User: How does a small protein grip a surface made largely of short side chains, polar groups and exposed backbone? That is the problem at this site on a GNAT superfamily N-acetyltransferase from Actinomycetes.

The target is: MSDIKIRRTVETDIPTVLKMGDDAVSWLVSQGRTGQWGEKPWTGNQAITQKMHARLTTCEFYLAEIDGEPAGALAVSREAQPYVAVAEEPELYVQFLITAGAFRGHGVGARLLAHARERAEAWGVAQVRVDCYAGDDRKLVAFYVSQGFAPIETFTVGEKNWPGQLLGYRL

The starting minibinder, 65 residues long, is: MKLTLEEIELLKKEFPNISVYDAVDEEDAEEIIKLMSKKPNYKLIVIAEDEDGYLYVIYIKLKKQ

Predicted complex (target, then binder):
């Protein structure tokens, strides 16, 4: 049974988070799944690097570790993404969630979402919301539903019509 | 406008009705503004630049009348 430890992400962790993204993109491409995150690596991408750095300031940004090895990351904030509907009640919004492929099946995603719910309770908000890629036979949607999230609405983003699903968890 | 990362963090901490959206460049900031213009009771305060050149689009959420 793996002991998942969660700590705050610091600036020197950013290359590690980018590496998780590189591995995730590579794995998705190997499965023929290029709609979620495309085909390009995150490391060396200035826009993605800049967004990760911004999360150190604008979010509570966490790193999950198993035996000192990076296993996943989570960023949460009080404001939703600009492209989703406004919440009627205060919320914790999951801005970013990634799990390391090396730890697939270890429950890291579920543990990070449990952490997000713990933080939402500490914030005194009414709900946790998240959006995810709704393609690939809705595999990501199914994951969030398995974690107790309920679908709220679908949407699209950008000229490529990236399919998104907004989900919520009532506290 | 120039703000330090510490000032941005302080704004979020001290003012619960402040929303801060990071932007990778001016085009990204303009897209954020476009999306946020559709949301009721949000008013743009400023587009800030931190000491490293990162952009932040800062809104205040007004209470309903």

Model: It has to fit closely against a target helix and a nearby loop, and give polar groups new partners wherever it displaces their water. All the structures and binding effects discussed here are computed, not measured.

User: The first trial puts proline in place of the binder's Asp22. Before it goes on the order sheet, does it hurt binding?

Model: No, it is predicted to help greatly, and it becomes the running best. Asp22, in the binder's first strand, forms a salt bridge with target Lys51 and rests against target Ala54. Proline gives up the bridge but keeps the alanine contact, and binder Val20 now reaches target Thr58. A rigid, nonpolar ring may suit this patch better than a charge.

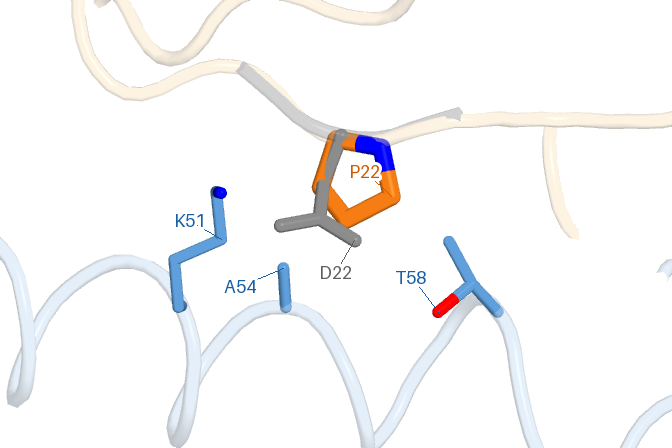
Proline in place of Asp22, with the old side chain gray, the new one orange, and target Lys51, Ala54 and Thr58 blue. Each close-up shows one of several predicted models, with close polar atoms joined by dashes; a bond that most other predictions lack is treated as absent in the text.

User: Does arginine in place of binder Lys39 strengthen or weaken the complex?

Model: It weakens the modelled complex, so lysine stays. From a binder loop, lysine hydrogen-bonds to the backbone of target Pro82 and Val84 and lies against target Pro82 and Val86. Arginine keeps the valine contacts but leaves Pro82 for the backbone of target Gln81. Its broader tip probably fits this loop less well.

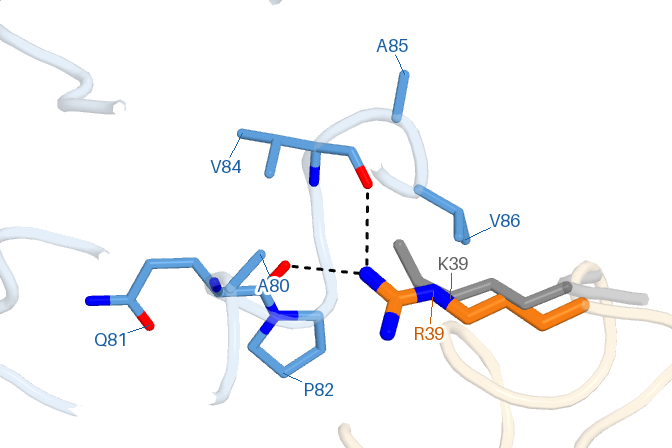
Arginine in place of Lys39, beside the target loop from Ala80 to Val86.

User: Say whether binding rises with tyrosine in place of Ser19, methionine in place of Lys39 and arginine in place of Lys64, all in the binder.

Model: It doesn't; predicted binding falls sharply, and the changes are dropped. In the running best, Ser19 on the first strand touches target Glu79, Lys39 bonds to the target loop, and loop residue Lys64 has no lasting partner. The variant cannot be placed reliably. Methionine cannot make lysine's hydrogen bonds, but this trial does not isolate that change.

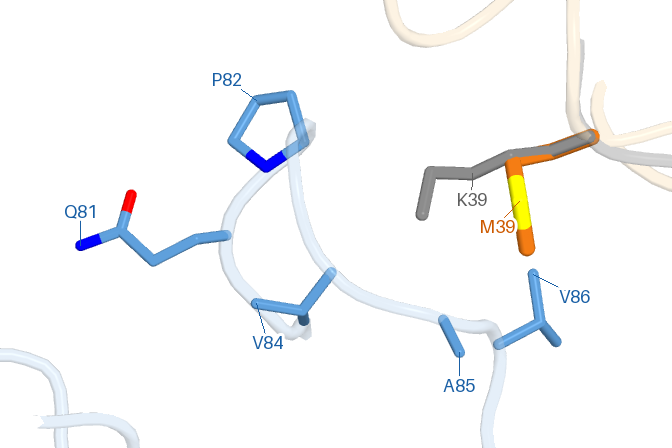
Methionine in place of Lys39, overlaid on the earlier pose near target Pro82, Val84 and Val86.

User: Before I order asparagine in place of binder Ser19, tell me: does it hurt?

Model: Yes, predicted binding suffers badly, and serine stays. Serine sits against target Glu79, whereas the asparagine variant has no dependable bound arrangement. The contacts do not explain why so modest a change costs so much.

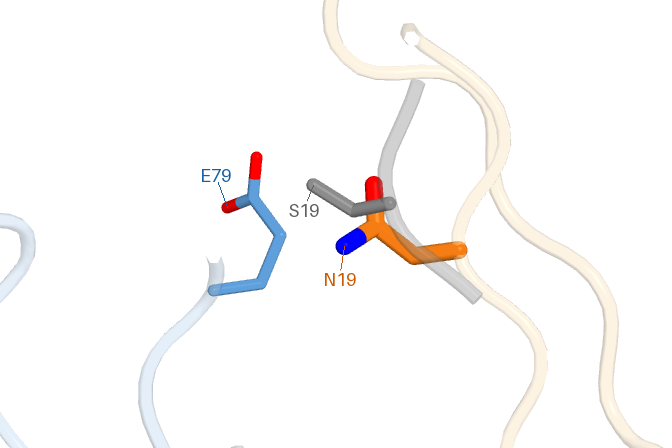
Asparagine in place of Ser19, beside target Glu79.

User: Does threonine in place of binder Ile8 strengthen or weaken the complex?

Model: It weakens it greatly in the prediction and is not kept. Ile8, in the binder's first helix, leans on target Thr57. Threonine still does, and adds a hydrogen bond to that residue's backbone. Elsewhere, however, binder Val20 loses its backbone bond to target Glu79, and binder Tyr42 leaves target Val86. The local gain may come at the price of shifting the whole binder.

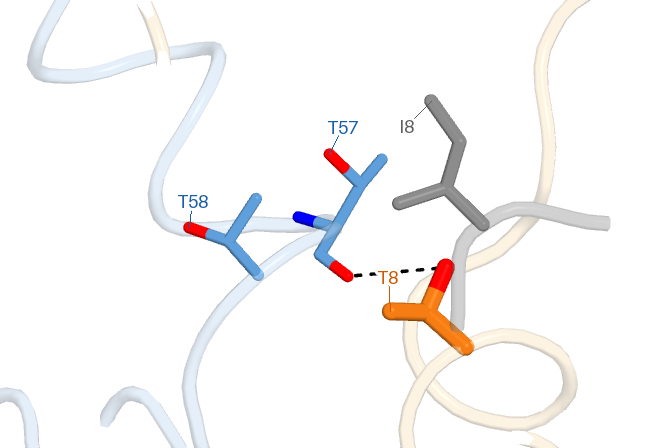
Threonine in place of Ile8 near target Thr57 and Thr58, with the old binder overlaid on the new pose.

User: Say whether glutamine in place of binder Val24 raises binding.

Model: It doesn't; computed binding is far lower, so valine stays. In the running best, this loop valine nestles against target Ala47, Gln50 and Lys51. Glutamine touches only the alanine, suggesting that a compact, branched side chain fills the spot better than a long polar one.

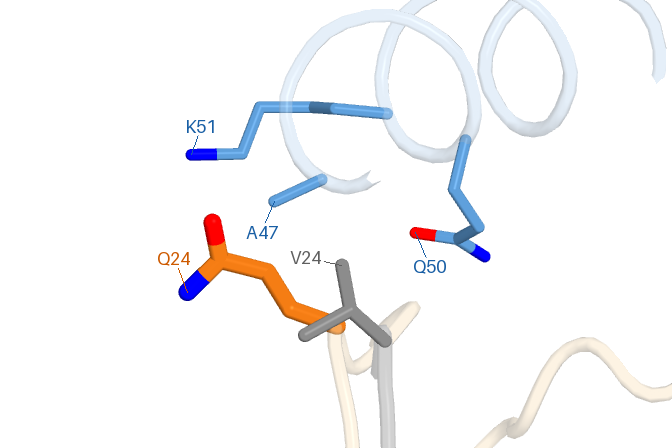
Glutamine in place of Val24, with target Ala47, Gln50 and Lys51.

User: Before arginine in place of binder Ser19 goes on the order sheet, does it hurt binding?

Model: No, it is predicted to help, and it joins the running best. Arginine keeps serine's contact with target Glu79, lies along target Arg78 and hydrogen-bonds to that residue's backbone. Its reach, or its positive charge near the glutamate, may contribute.

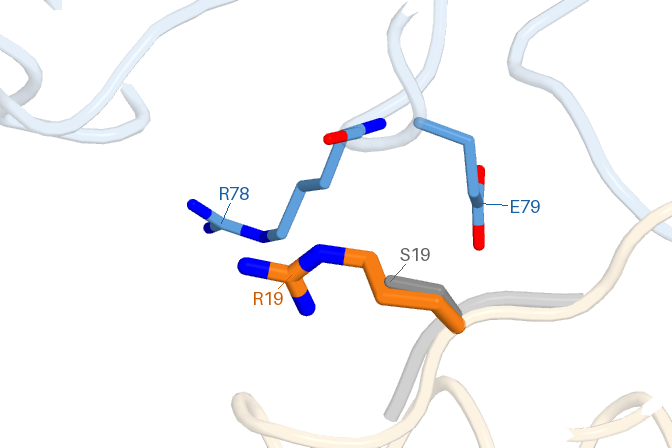
Arginine in place of Ser19, beside target Arg78 and Glu79.

User: Is the complex stronger or weaker with lysine in place of binder Leu5?

Model: Stronger, by prediction, and the change is carried forward. Leucine in the first helix presses on target Thr57, which lysine only grazes. Binder Glu9 gains contact with that threonine and binder Tyr54 with target His53, while binder Ala23 loses a backbone bond to target Gln50. The benefit may come from this resettling more than from any contact of lysine's own.

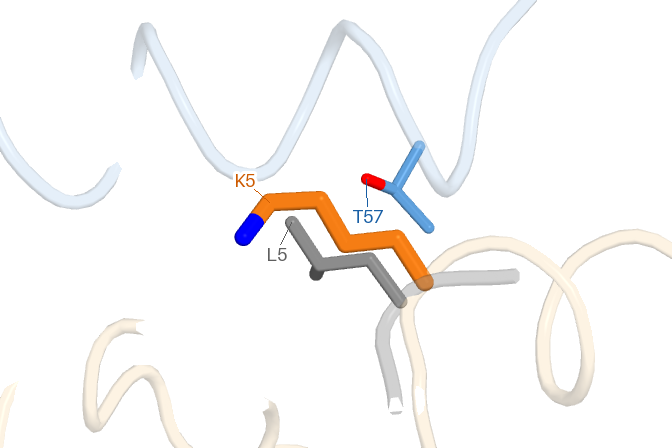
Lysine in place of Leu5, near target Thr57.

User: Say whether binding rises when the binder has serine in place of Glu9, lysine in place of Tyr21 and glutamine in place of Pro22.

Model: It doesn't; expected binding drops steeply, and the running best stands. Before the changes, Glu9 touches target Thr57, Tyr21 covers target Glu79 and Pro82, and Pro22 meets target Lys51 and Ala54. Afterward, no trustworthy placement emerges. Losing both rings from the first strand could remove important packing, though the changes cannot be judged separately.

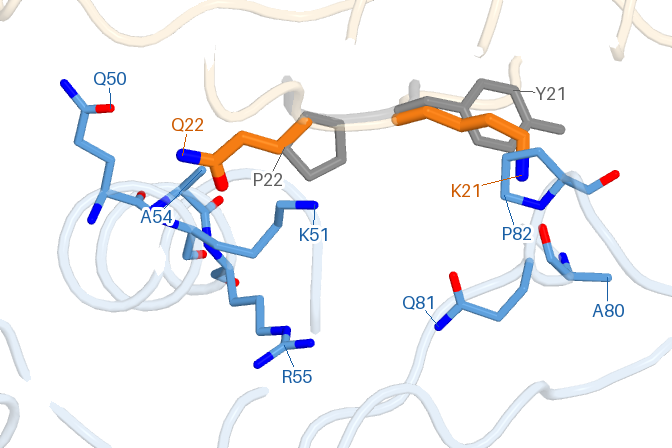
Lysine in place of Tyr21 and glutamine in place of Pro22, overlaid on the earlier pose near target Lys51, Ala54 and Pro82.

User: Before I order glutamine in place of binder Tyr54, does it hurt binding?

Model: Yes, predicted binding suffers severely, so the running best is unchanged. Tyrosine, on the third strand, lies against target Gln50 and His53. With glutamine, the binder's position becomes uncertain. In this version of the binder, the ring seems to supply packing that glutamine alone cannot replace.

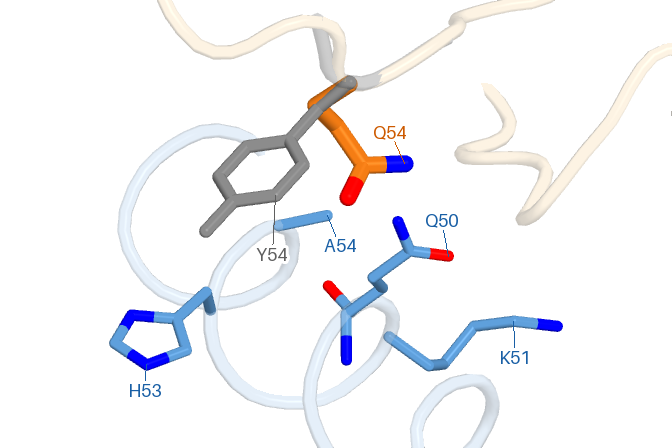
Glutamine in place of Tyr54, overlaid on the earlier pose near target Gln50, His53 and Ala54.

User: Does arginine in place of binder Lys12 strengthen or weaken the complex?

Model: It weakens the predicted complex, and lysine stays. From the first helix, either side chain touches target Thr58, hydrogen-bonds to its backbone and forms a salt bridge with target Glu79. What differs is that binder Arg19 loses its bond to the backbone of target Arg78. The bulkier tip may disturb its neighbours, but that lost bond is not necessarily the cause.

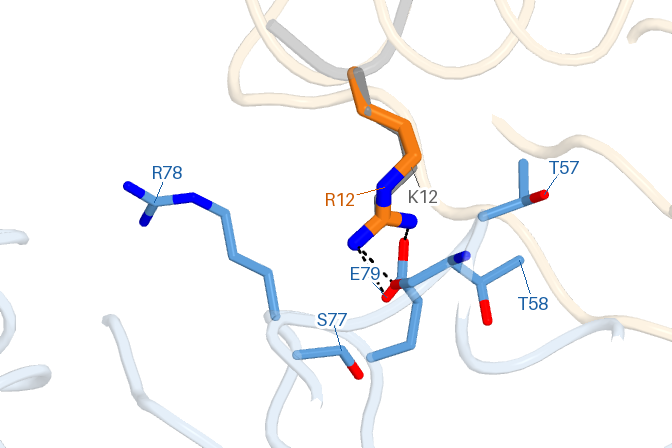
Arginine in place of Lys12, with target Thr58, Arg78 and Glu79.

User: Say whether binding rises with lysine in place of Glu9, lysine in place of Pro16 and glutamine in place of Tyr54 in the binder.

Model: It does in the prediction, and all three enter the running best. Lys9 touches target Thr57, as glutamate does. In a binder loop, Lys16 rests on target Arg78 despite their like charges, where proline only brushes it. Gln54 trades target His53 for target Ala54 and adds a hydrogen bond to its contact with target Gln50. Binder Pro22 also gains target Thr58, and binder Val24 gains target Gln50.

No single change earns the credit. The same glutamine fares very poorly alone, so its effect appears to depend on the surrounding sequence.

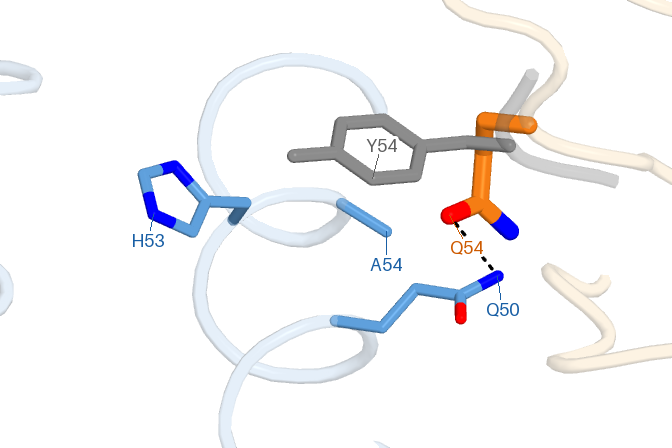
Glutamine in place of Tyr54, with target Gln50, His53 and Ala54.

User: Before I put histidine in place of binder Arg19 on the order sheet, does it hurt?

Model: No, it is predicted to be essentially neutral, and the running best keeps arginine. Histidine holds the contact with target Glu79 but loses both the packing and the backbone bond with target Arg78. Those interactions therefore seem dispensable here.

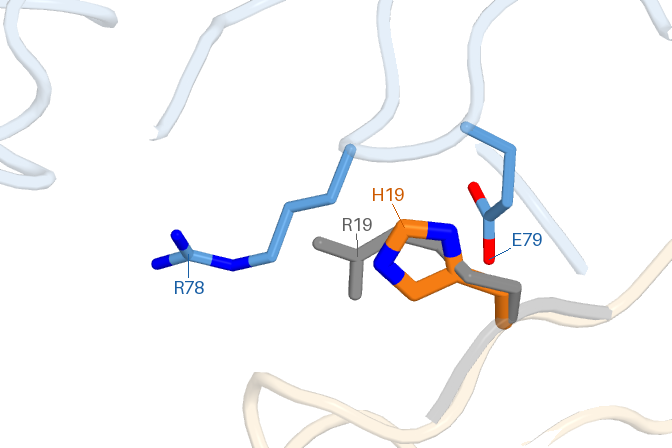
Histidine in place of Arg19, beside target Arg78 and Glu79.

User: Does leucine in place of binder Lys39 strengthen or weaken the complex?

Model: It greatly weakens the computed complex and is dropped. Lysine bonds to the backbone of target Pro82 and Val84, while the leucine variant finds no convincing position. Leucine offers hydrocarbon but no side-chain hydrogen-bond donor. Together with the arginine trial, this suggests that the target loop prefers a small charged tip on a flexible stalk.

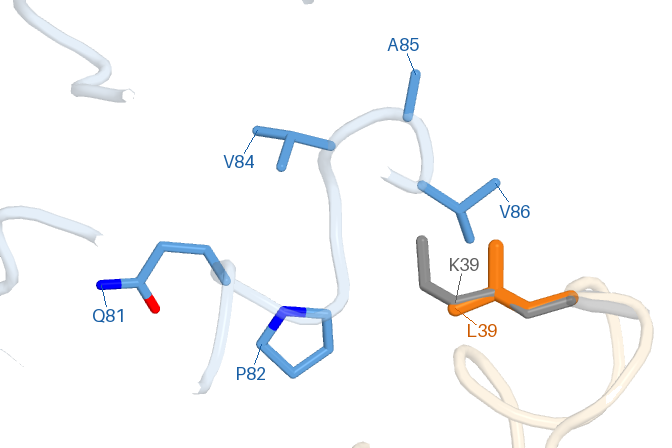
Leucine in place of Lys39, overlaid on the earlier pose near target Pro82, Val84 and Val86.

User: Say whether the binder does better with alanine in place of Ile18, serine in place of Arg19 and alanine in place of Lys39.

Model: It doesn't; predicted binding is much lower, and none is kept. Ile18, on the first strand, only skims target Glu79, Arg19 engages target Arg78 and Glu79, and Lys39 holds the target loop. The variant's placement is too uncertain to assign contacts. Losing lysine is a plausible cause given the leucine trial, but the other changes may contribute.

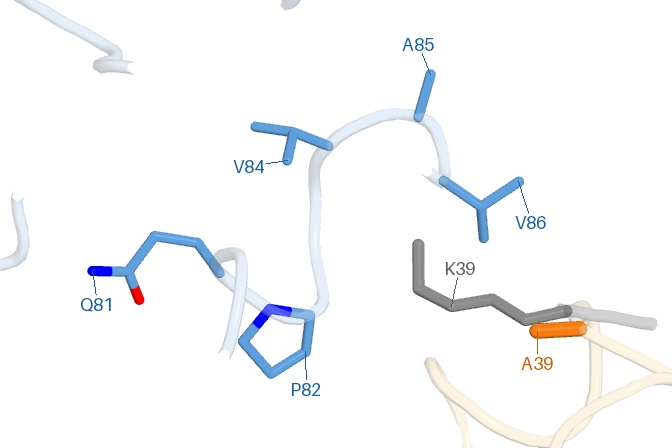
Alanine in place of Lys39, overlaid on the earlier pose near target Pro82, Val84 and Val86.

User: Before I order a binder with threonine in place of Val24, glutamate in place of Met36 and isoleucine in place of Tyr42, does that hurt binding?

Model: Yes, modelled binding suffers greatly, and the running best stands. Val24 meets target Ala47 and Gln50, Met36 in the second helix touches target Pro82, and Tyr42 on the second strand touches target Val86. The variant has no reliable fit. Added polarity or the lost ring could be responsible, but the trial cannot separate them.

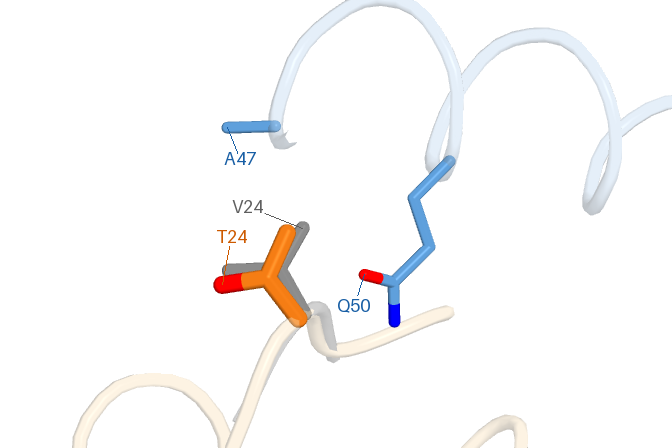
Threonine in place of Val24, overlaid on the earlier pose near target Ala47 and Gln50.

User: Which design is best overall?

Model: The one carrying Lys5, Lys9, Lys16, Arg19, Pro22 and Gln54. It is predicted to bind far better than the start, and its interface is modelled with confidence.

Its sequence is: MKLTKEEIKLLKKEFKNIRVYPAVDEEDAEEIIKLMSKKPNYKLIVIAEDEDGQLYVIYIKLKKQ

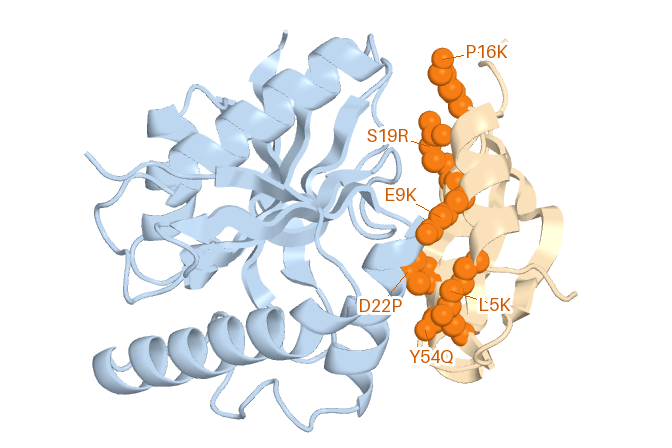
The whole final complex, with the target pale blue, the binder pale orange and side chains that differ from the start as orange spheres.

User: What does this target want from a binder?

Model: Along the target helix, the predictions favor compact nonpolar side chains: binder Ile8 on target Thr57, Pro22 on target Ala54 and Thr58, and Val24 on target Ala47 and Gln50. They also prefer lysine to leucine at binder position 5.

Along the target loop, they favor binder Lys39 bonding to the backbone and binder Lys12 pairing with target Glu79, with arginine or histidine at binder position 19. Binder Val20 adds a backbone bond, while binder Tyr21, Leu35, Met36 and Tyr42 cover target Pro82 and Val86, though none of these five is tested alone. Binder Gln54 is favored only in company with Lys9 and Lys16.

The predictions argue against threonine at binder position 8, glutamine at 24, asparagine at 19, a nonpolar side chain at 39, and treating arginine as interchangeable with lysine at 12 or 39. They favor preserving the fit across both helix and loop over gaining an isolated hydrogen bond.